# Shaping an antibody Fv against a (2Fe-2S)-binding protein

The surface covered by this antibody consists mostly of loops, with some strand and a little helix. It belongs to a (2Fe-2S)-binding protein from Pseudomonadota. Every structure and outcome here is computed, and none is measured.

Target: MTKRTIVLMALAEVPVDRGRQCKVEGLDLALFRIGDAAYAIADSCPHQGASLANGKLQGALVSCPAHGLKFDVRTGCSSVSAELRTGNYPVRVIDGQIVLDIEEPQPQGVKEC

Starting Fv: VH: EVQLVQSGAEVKKPGSSVKVSCKASGGTFSDSYISWVRQAPGQGLEWMGGINVDFGTTNYAQKFQGRVTITADESTSTAYMELSSLRSEDTAVYYCAREDFDLDVPSVSWGQGTLVTVSS VL: NFMLTQPHSVSESPGKTVTISCTRSSGSGKLLFYYWYQQRPGSAPTTVIYRNSQRPSGVPDRFSGSIDSSSNSASLTISGLKTEDEADYYCQSLPLDSTEYVFGGGTKLTVL

HC and LC mark the binder's heavy and light chains, numbered sequentially rather than by an antibody scheme. Each trial alters the parent, the best design so far.

## Trial 1

HC Asp31, HC Phe101 and LC Asp97 all change to Asn. Their original contacts are unknown because the starting Fv cannot be placed reliably. With these swaps, the modelled complex appears less stable than the parent. Its placement is also uncertain, so contacts offer no explanation, and the swaps are dropped.

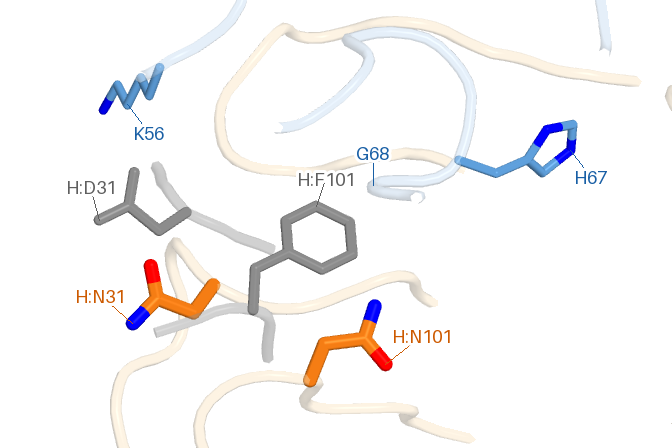
HC Phe101 to Asn and HC Asp31 to Asn, with old side chains gray, new ones orange, and target Lys56, His67 and Gly68 blue. The close-ups each come from a single predicted structure, whose polar contacts are dashed; the text follows the consensus of the predictions, so the two can differ.

## Trial 2

HC Phe55 in CDR-H2, with no established contacts, changes to Met. The predicted grip on the target tightens. A defined pose emerges, with Met55 against target Ala66; a flexible hydrophobic chain may fit this loop better than a rigid ring. This variant becomes the parent.

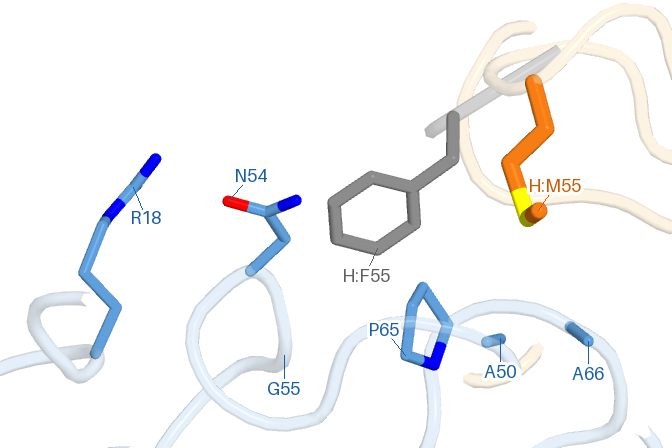
HC Phe55 to Met near target Asn54, Gly55, Pro65 and Ala66.

## Trial 3

HC Leu103 in CDR-H3, which rests against target Lys70, changes to Ile. According to the prediction, the binder becomes worse at holding the target. The pose turns uncertain, perhaps because branching nearer the backbone disturbs the loop in its present surroundings. The parent stands.

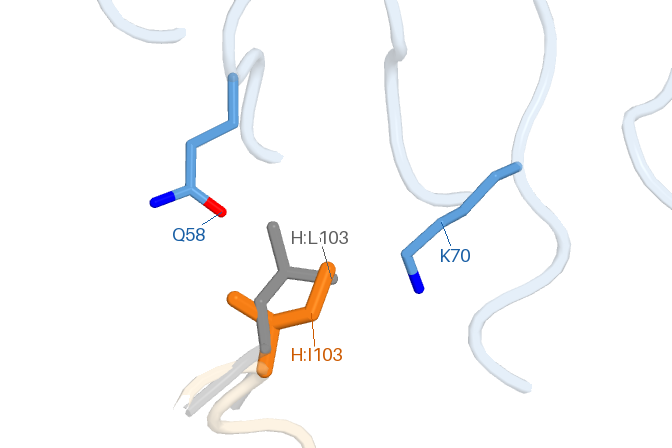
HC Leu103 to Ile, overlaid on the parent's pose beside target Gln58 and Lys70.

## Trial 4

LC Pro95 in CDR-L3, whose backbone hydrogen-bonds to target His47, changes to Gln. Predicted affinity sinks far below the parent's, and no reliable pose remains. Proline restricts backbone rotation and probably holds its own carbonyl ready for that bond. Pro95 stays.

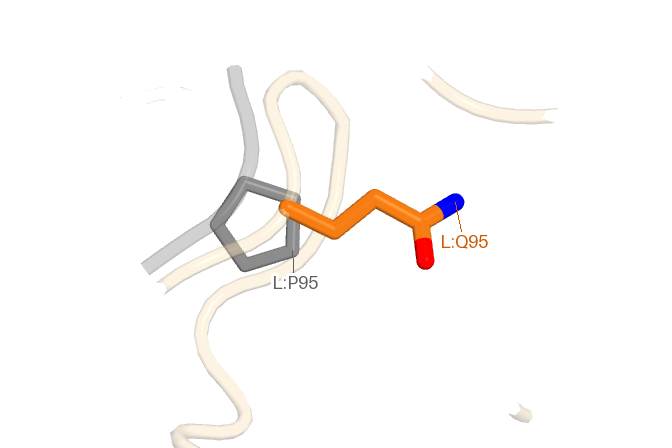
LC Pro95 to Gln, with no target residue near enough to show.

## Trial 5

HC Met55, which touches target Ala66, changes to Trp. Against the parent, the variant ranks lower for predicted binding and cannot be placed with confidence. Both Phe and Trp trail Met, suggesting that this site accommodates aromatic rings poorly. Met55 is retained.

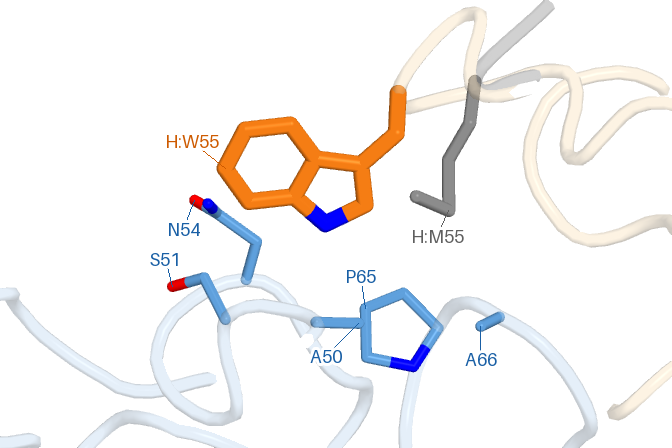
HC Met55 to Trp near target Asn54, Pro65 and Ala66.

## Trial 6

HC Asn52 in CDR-H2, which hydrogen-bonds to the backbone of target Pro65 and Ala66, changes to Trp. The computed complex appears less stable than the parent, and its geometry is unresolved. A bulky indole probably cannot reproduce the small amide's bonds. The swap is discarded.

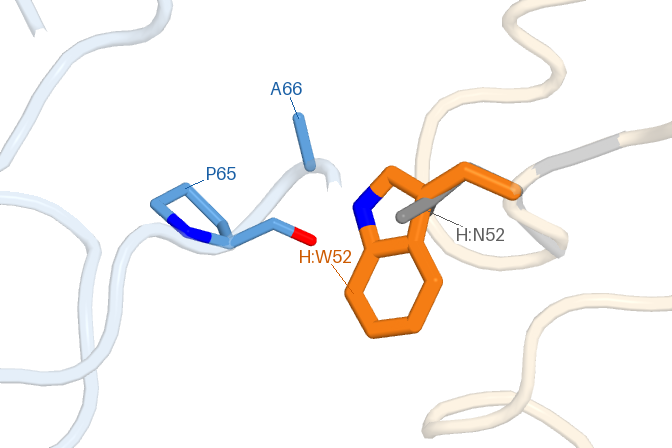
HC Asn52 to Trp, superimposed on the parent's pose by target Pro65 and Ala66.

## Trial 7

LC Leu94 in CDR-L3, lying against target His47 and His67, changes to Asn. The modelled grip loosens sharply, leaving no dependable pose. A polar amide is likely a poor substitute for hydrocarbon against the two histidine rings. Leu94 remains.

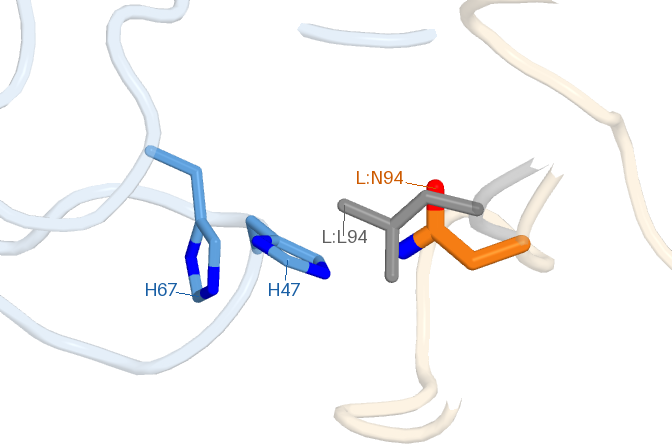
LC Leu94 to Asn, overlaid on the parent's pose with target His47 and His67.

## Trial 8

HC Phe101 in CDR-H3, which covers target Ala66, His67 and Gly68, changes to Leu. The binder is predicted to hold the target better. Leu101 touches Gly68 and makes a backbone hydrogen bond to target Lys70. HC Thr57 now meets Ala66, while HC Asn59 leans on and hydrogen-bonds to His67.

In exchange, HC Asn52 and Met55 lose Ala66, and LC Leu32 loses target Leu69. The smaller side chain seems to let the interface settle differently. Leu101 is carried forward.

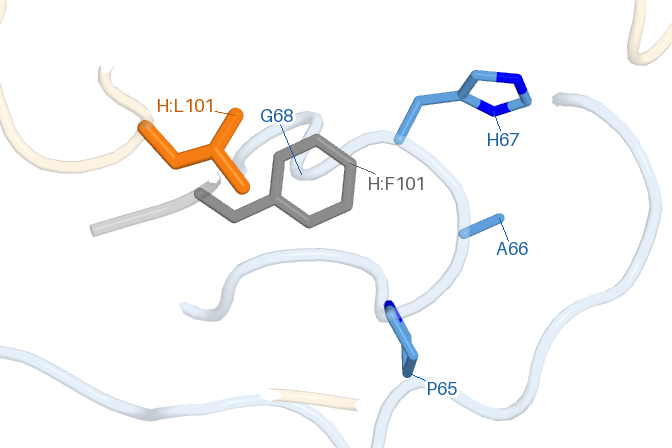
HC Phe101 to Leu beside target Pro65, Ala66, His67 and Gly68.

## Trial 9

This trial combines HC Tyr33 to Asn, HC Asn59 to Thr and LC Leu94 to Phe. All three original residues touch target His67, and Leu94 also meets target His47 and Leu69. Expected affinity falls far below the parent's, with no clear pose. Disrupted packing around His67 is plausible, but no single swap can be blamed. None is kept.

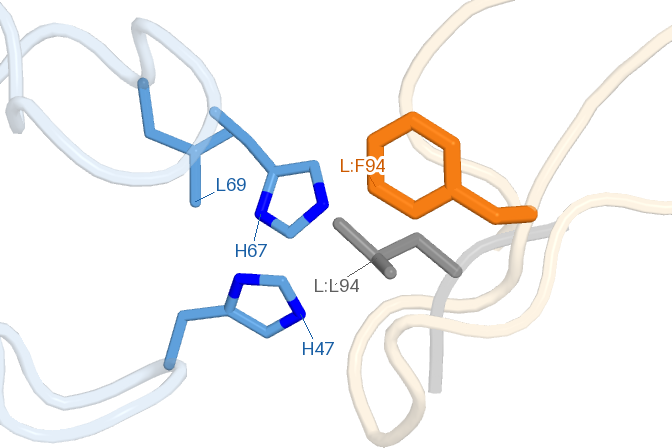
LC Leu94 to Phe among target His47, His67 and Leu69.

## Trial 10

HC Asn52, still bonded to the backbone of target Pro65, changes to Thr. The variant ranks far below the parent for computed binding, and its placement is doubtful. Thr is polar but shorter; together with the Trp result, this suggests that the amide's reach and geometry matter. Asn52 stays.

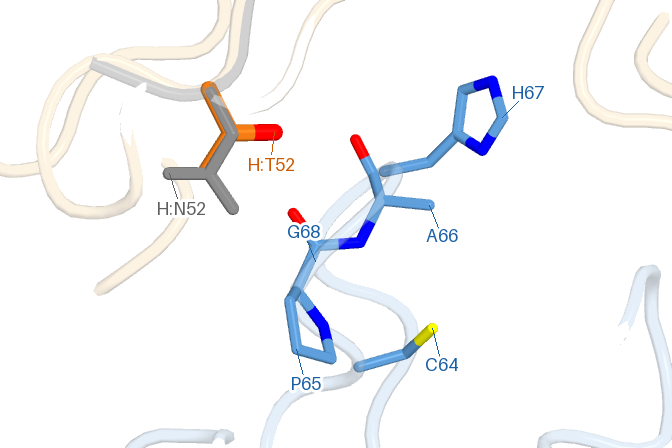
HC Asn52 to Thr, laid over the parent's pose near target Pro65, Ala66 and His67.

## Trial 11

LC Thr99 in CDR-L3 changes to Pro. The threonine touches target Gln48 and His67, bonding to the latter through its backbone. The modelled complex appears more stable than the parent. Pro99 keeps that bond and the Gln48 contact but no longer packs against His67. With no added contacts, the benefit may come from a stiffer loop. Pro99 joins the parent.

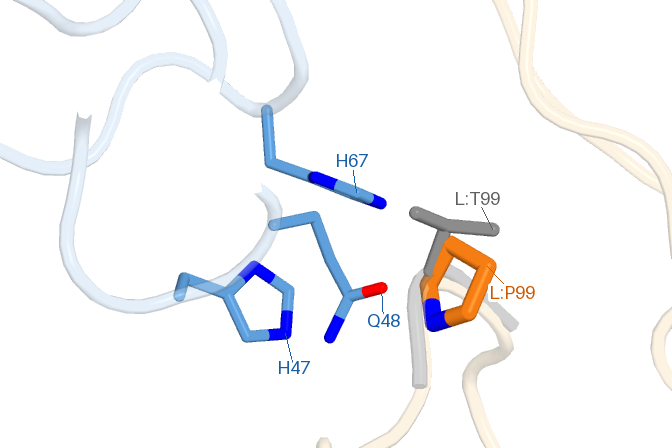
LC Thr99 to Pro beside target His47, Gln48 and His67.

## Trial 12

HC Leu101, which touches target Gly68 and bonds through its backbone to target Lys70, changes to Tyr. The predicted grip loosens greatly, and the pose becomes unreliable. Glycine allows a close approach, which a large ring probably obstructs. The parent is unchanged.

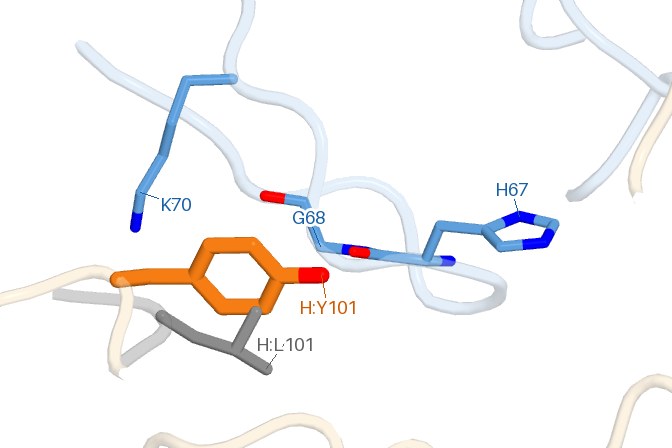
HC Leu101 to Tyr, overlaid on the parent's pose with target His67, Gly68 and Lys70.

## Trial 13

HC Leu101, with those same contacts, changes back to Phe. The prediction makes the binder much worse at holding the target. Phe again covers target Ala66 through Gly68, and the contacts surrendered in trial 8 return. However, the Lys70 bond disappears, and HC Thr57 loses target Pro65 and Ala66. The arrangement that Leu permits apparently outweighs the ring's broader coverage, so Leu stays.

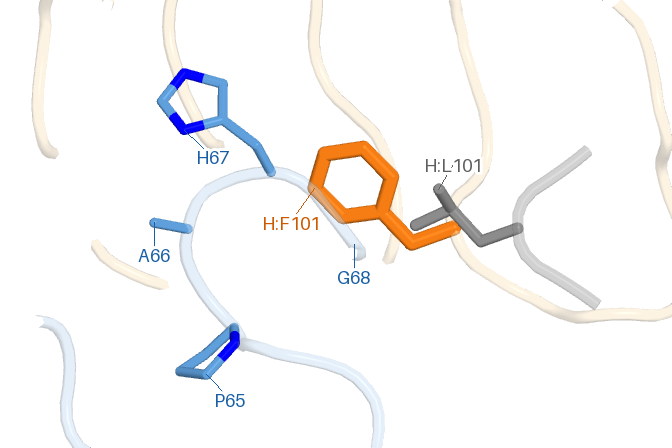
HC Leu101 to Phe near target Pro65, Ala66, His67 and Gly68.

## Trial 14

HC Asp102 to Glu and HC Leu103 to Ile accompany LC Arg51 to Asn in CDR-L2. Asp102 grazes target Gln58 and Lys70, Leu103 rests on Lys70, and Arg51 lies against target Val80. Predicted affinity rises above the parent's.

Glu102 remains peripheral, Ile103 makes a backbone hydrogen bond to Lys70, and Asn51 only brushes Val80. HC Met55, Asp104 and Val105 gain contacts with target Gly55, Leu61 and Val80, respectively. Ile103 alone fares worse in an earlier parent, so its effect may depend on context, or its companions may offset it. All three swaps carry forward, with no individual credit.

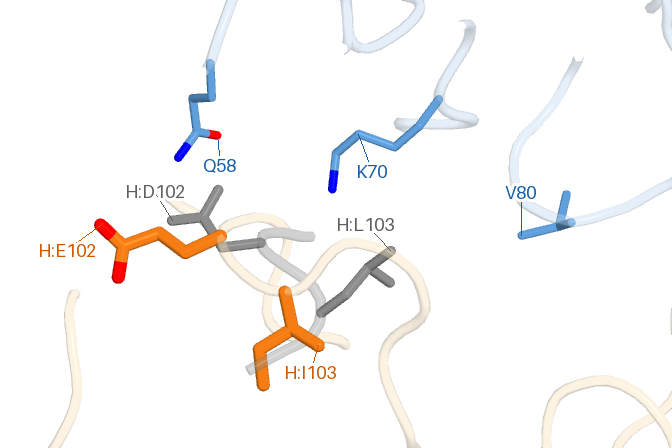
HC Asp102 to Glu and HC Leu103 to Ile with target Gln58, Lys70 and Val80.

## Trial 15

LC Ser98 in CDR-L3, whose backbone bonds to target His47, changes to Tyr. Compared with the parent, the variant ranks lower for predicted binding. The bond survives, but LC Leu32 loses its His47 contact and its bond to target Ser81, while HC Met55 leaves target Gly55. The added bulk may shift the Fv. Ser98 is retained.

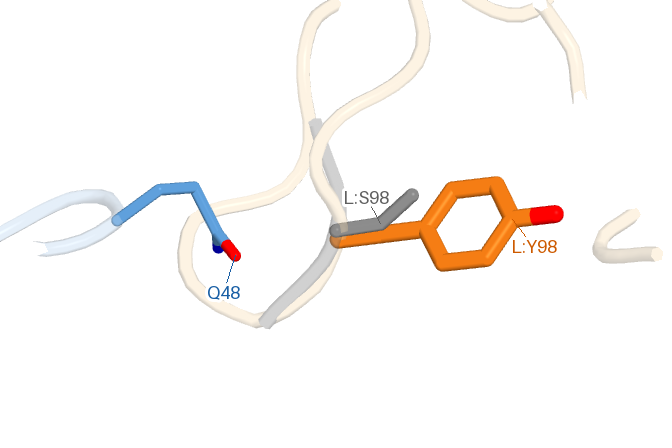
LC Ser98 to Tyr beside target Gln48.

## Trial 16

HC Asp31 in CDR-H1, which forms a salt bridge with target Lys56, changes to Ser. The computed complex appears about as stable as the parent. Ser31 makes no lasting target contact, so the bridge seems to add little, perhaps because water competes for both charges. The parent keeps Asp31.

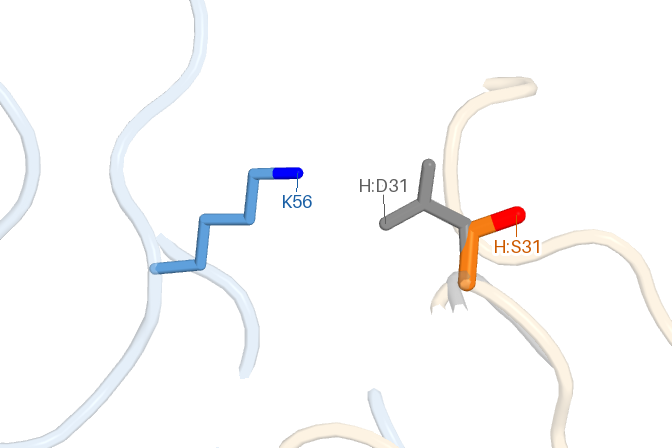
HC Asp31 to Ser near target Lys56.

## Trial 17

The swaps are HC Leu101 to Gln, LC Leu32 to Tyr and LC Leu96 to Lys. Leu101 engages target Gly68 and Lys70; Leu32, in CDR-L1, touches target His47, Ser81 and Leu84; and the Leu96 backbone bonds to target Gln48. The predicted grip loosens markedly.

Gln101 and Lys96 preserve their predecessors' contacts, but Tyr32 keeps only Leu84. HC Met55, Ile103 and Asp104 lose their trial 14 gains. A new salt bridge from LC Lys30 to target Glu83, with added packing by LC Phe33 and Asn51, does not compensate. Crowding by Tyr32 is possible, though not isolated here. The swaps are dropped.

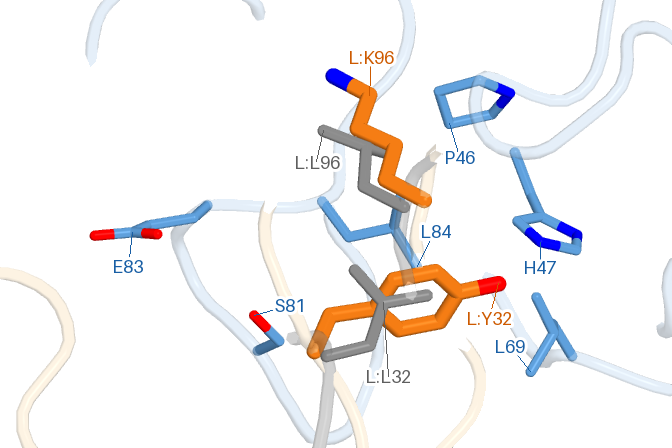
LC Leu32 to Tyr and LC Leu96 to Lys near target His47, Ser81, Glu83 and Leu84.

## What the target favors

The best design comes from trial 14. It carries HC Met55, Leu101, Glu102 and Ile103 with LC Asn51 and Pro99, has a confidently modelled interface, and ranks far above the start for predicted binding.

Final Fv: VH: EVQLVQSGAEVKKPGSSVKVSCKASGGTFSDSYISWVRQAPGQGLEWMGGINVDMGTTNYAQKFQGRVTITADESTSTAYMELSSLRSEDTAVYYCAREDLEIDVPSVSWGQGTLVTVSS VL: NFMLTQPHSVSESPGKTVTISCTRSSGSGKLLFYYWYQQRPGSAPTTVIYNNSQRPSGVPDRFSGSIDSSSNSASLTISGLKTEDEADYYCQSLPLDSPEYVFGGGTKLTVL

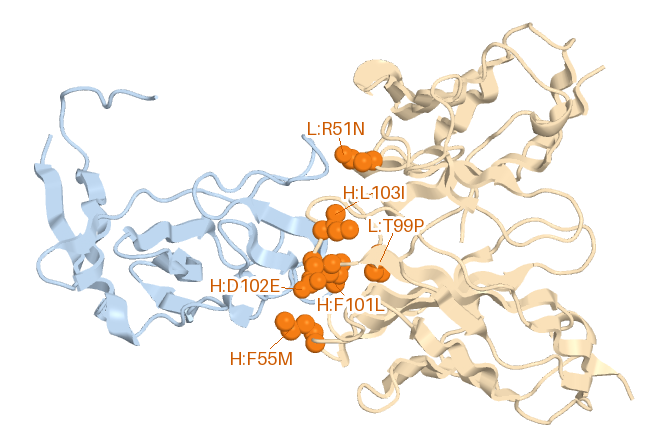
The final complex, with the target pale blue, the binder pale orange and side chains that differ from the start as orange spheres.

The predictions favor a binder that encloses target His47 and the stretch from Pro65 to Lys70. Aliphatic side chains suit HC positions 55 (Met) and 101 (Leu), while HC Asn52 supplies a small amide for the target backbone. LC Leu94 lies against both target histidines, supported by HC Tyr33, HC Asn59 and LC Leu32, although those three are tested only in combinations.

Backbone hydrogen bonds tie CDR-H3 to target Lys70 and CDR-L3 to target His47, Gln48 and His67, with LC Pro95 and Pro99 probably steadying their loop. The HC Asp31 salt bridge appears optional. The predictions disfavor aromatic rings at HC positions 52, 55 and 101 and LC position 98, as well as Thr at HC 52, Asn at LC 94 and Gln at LC 95.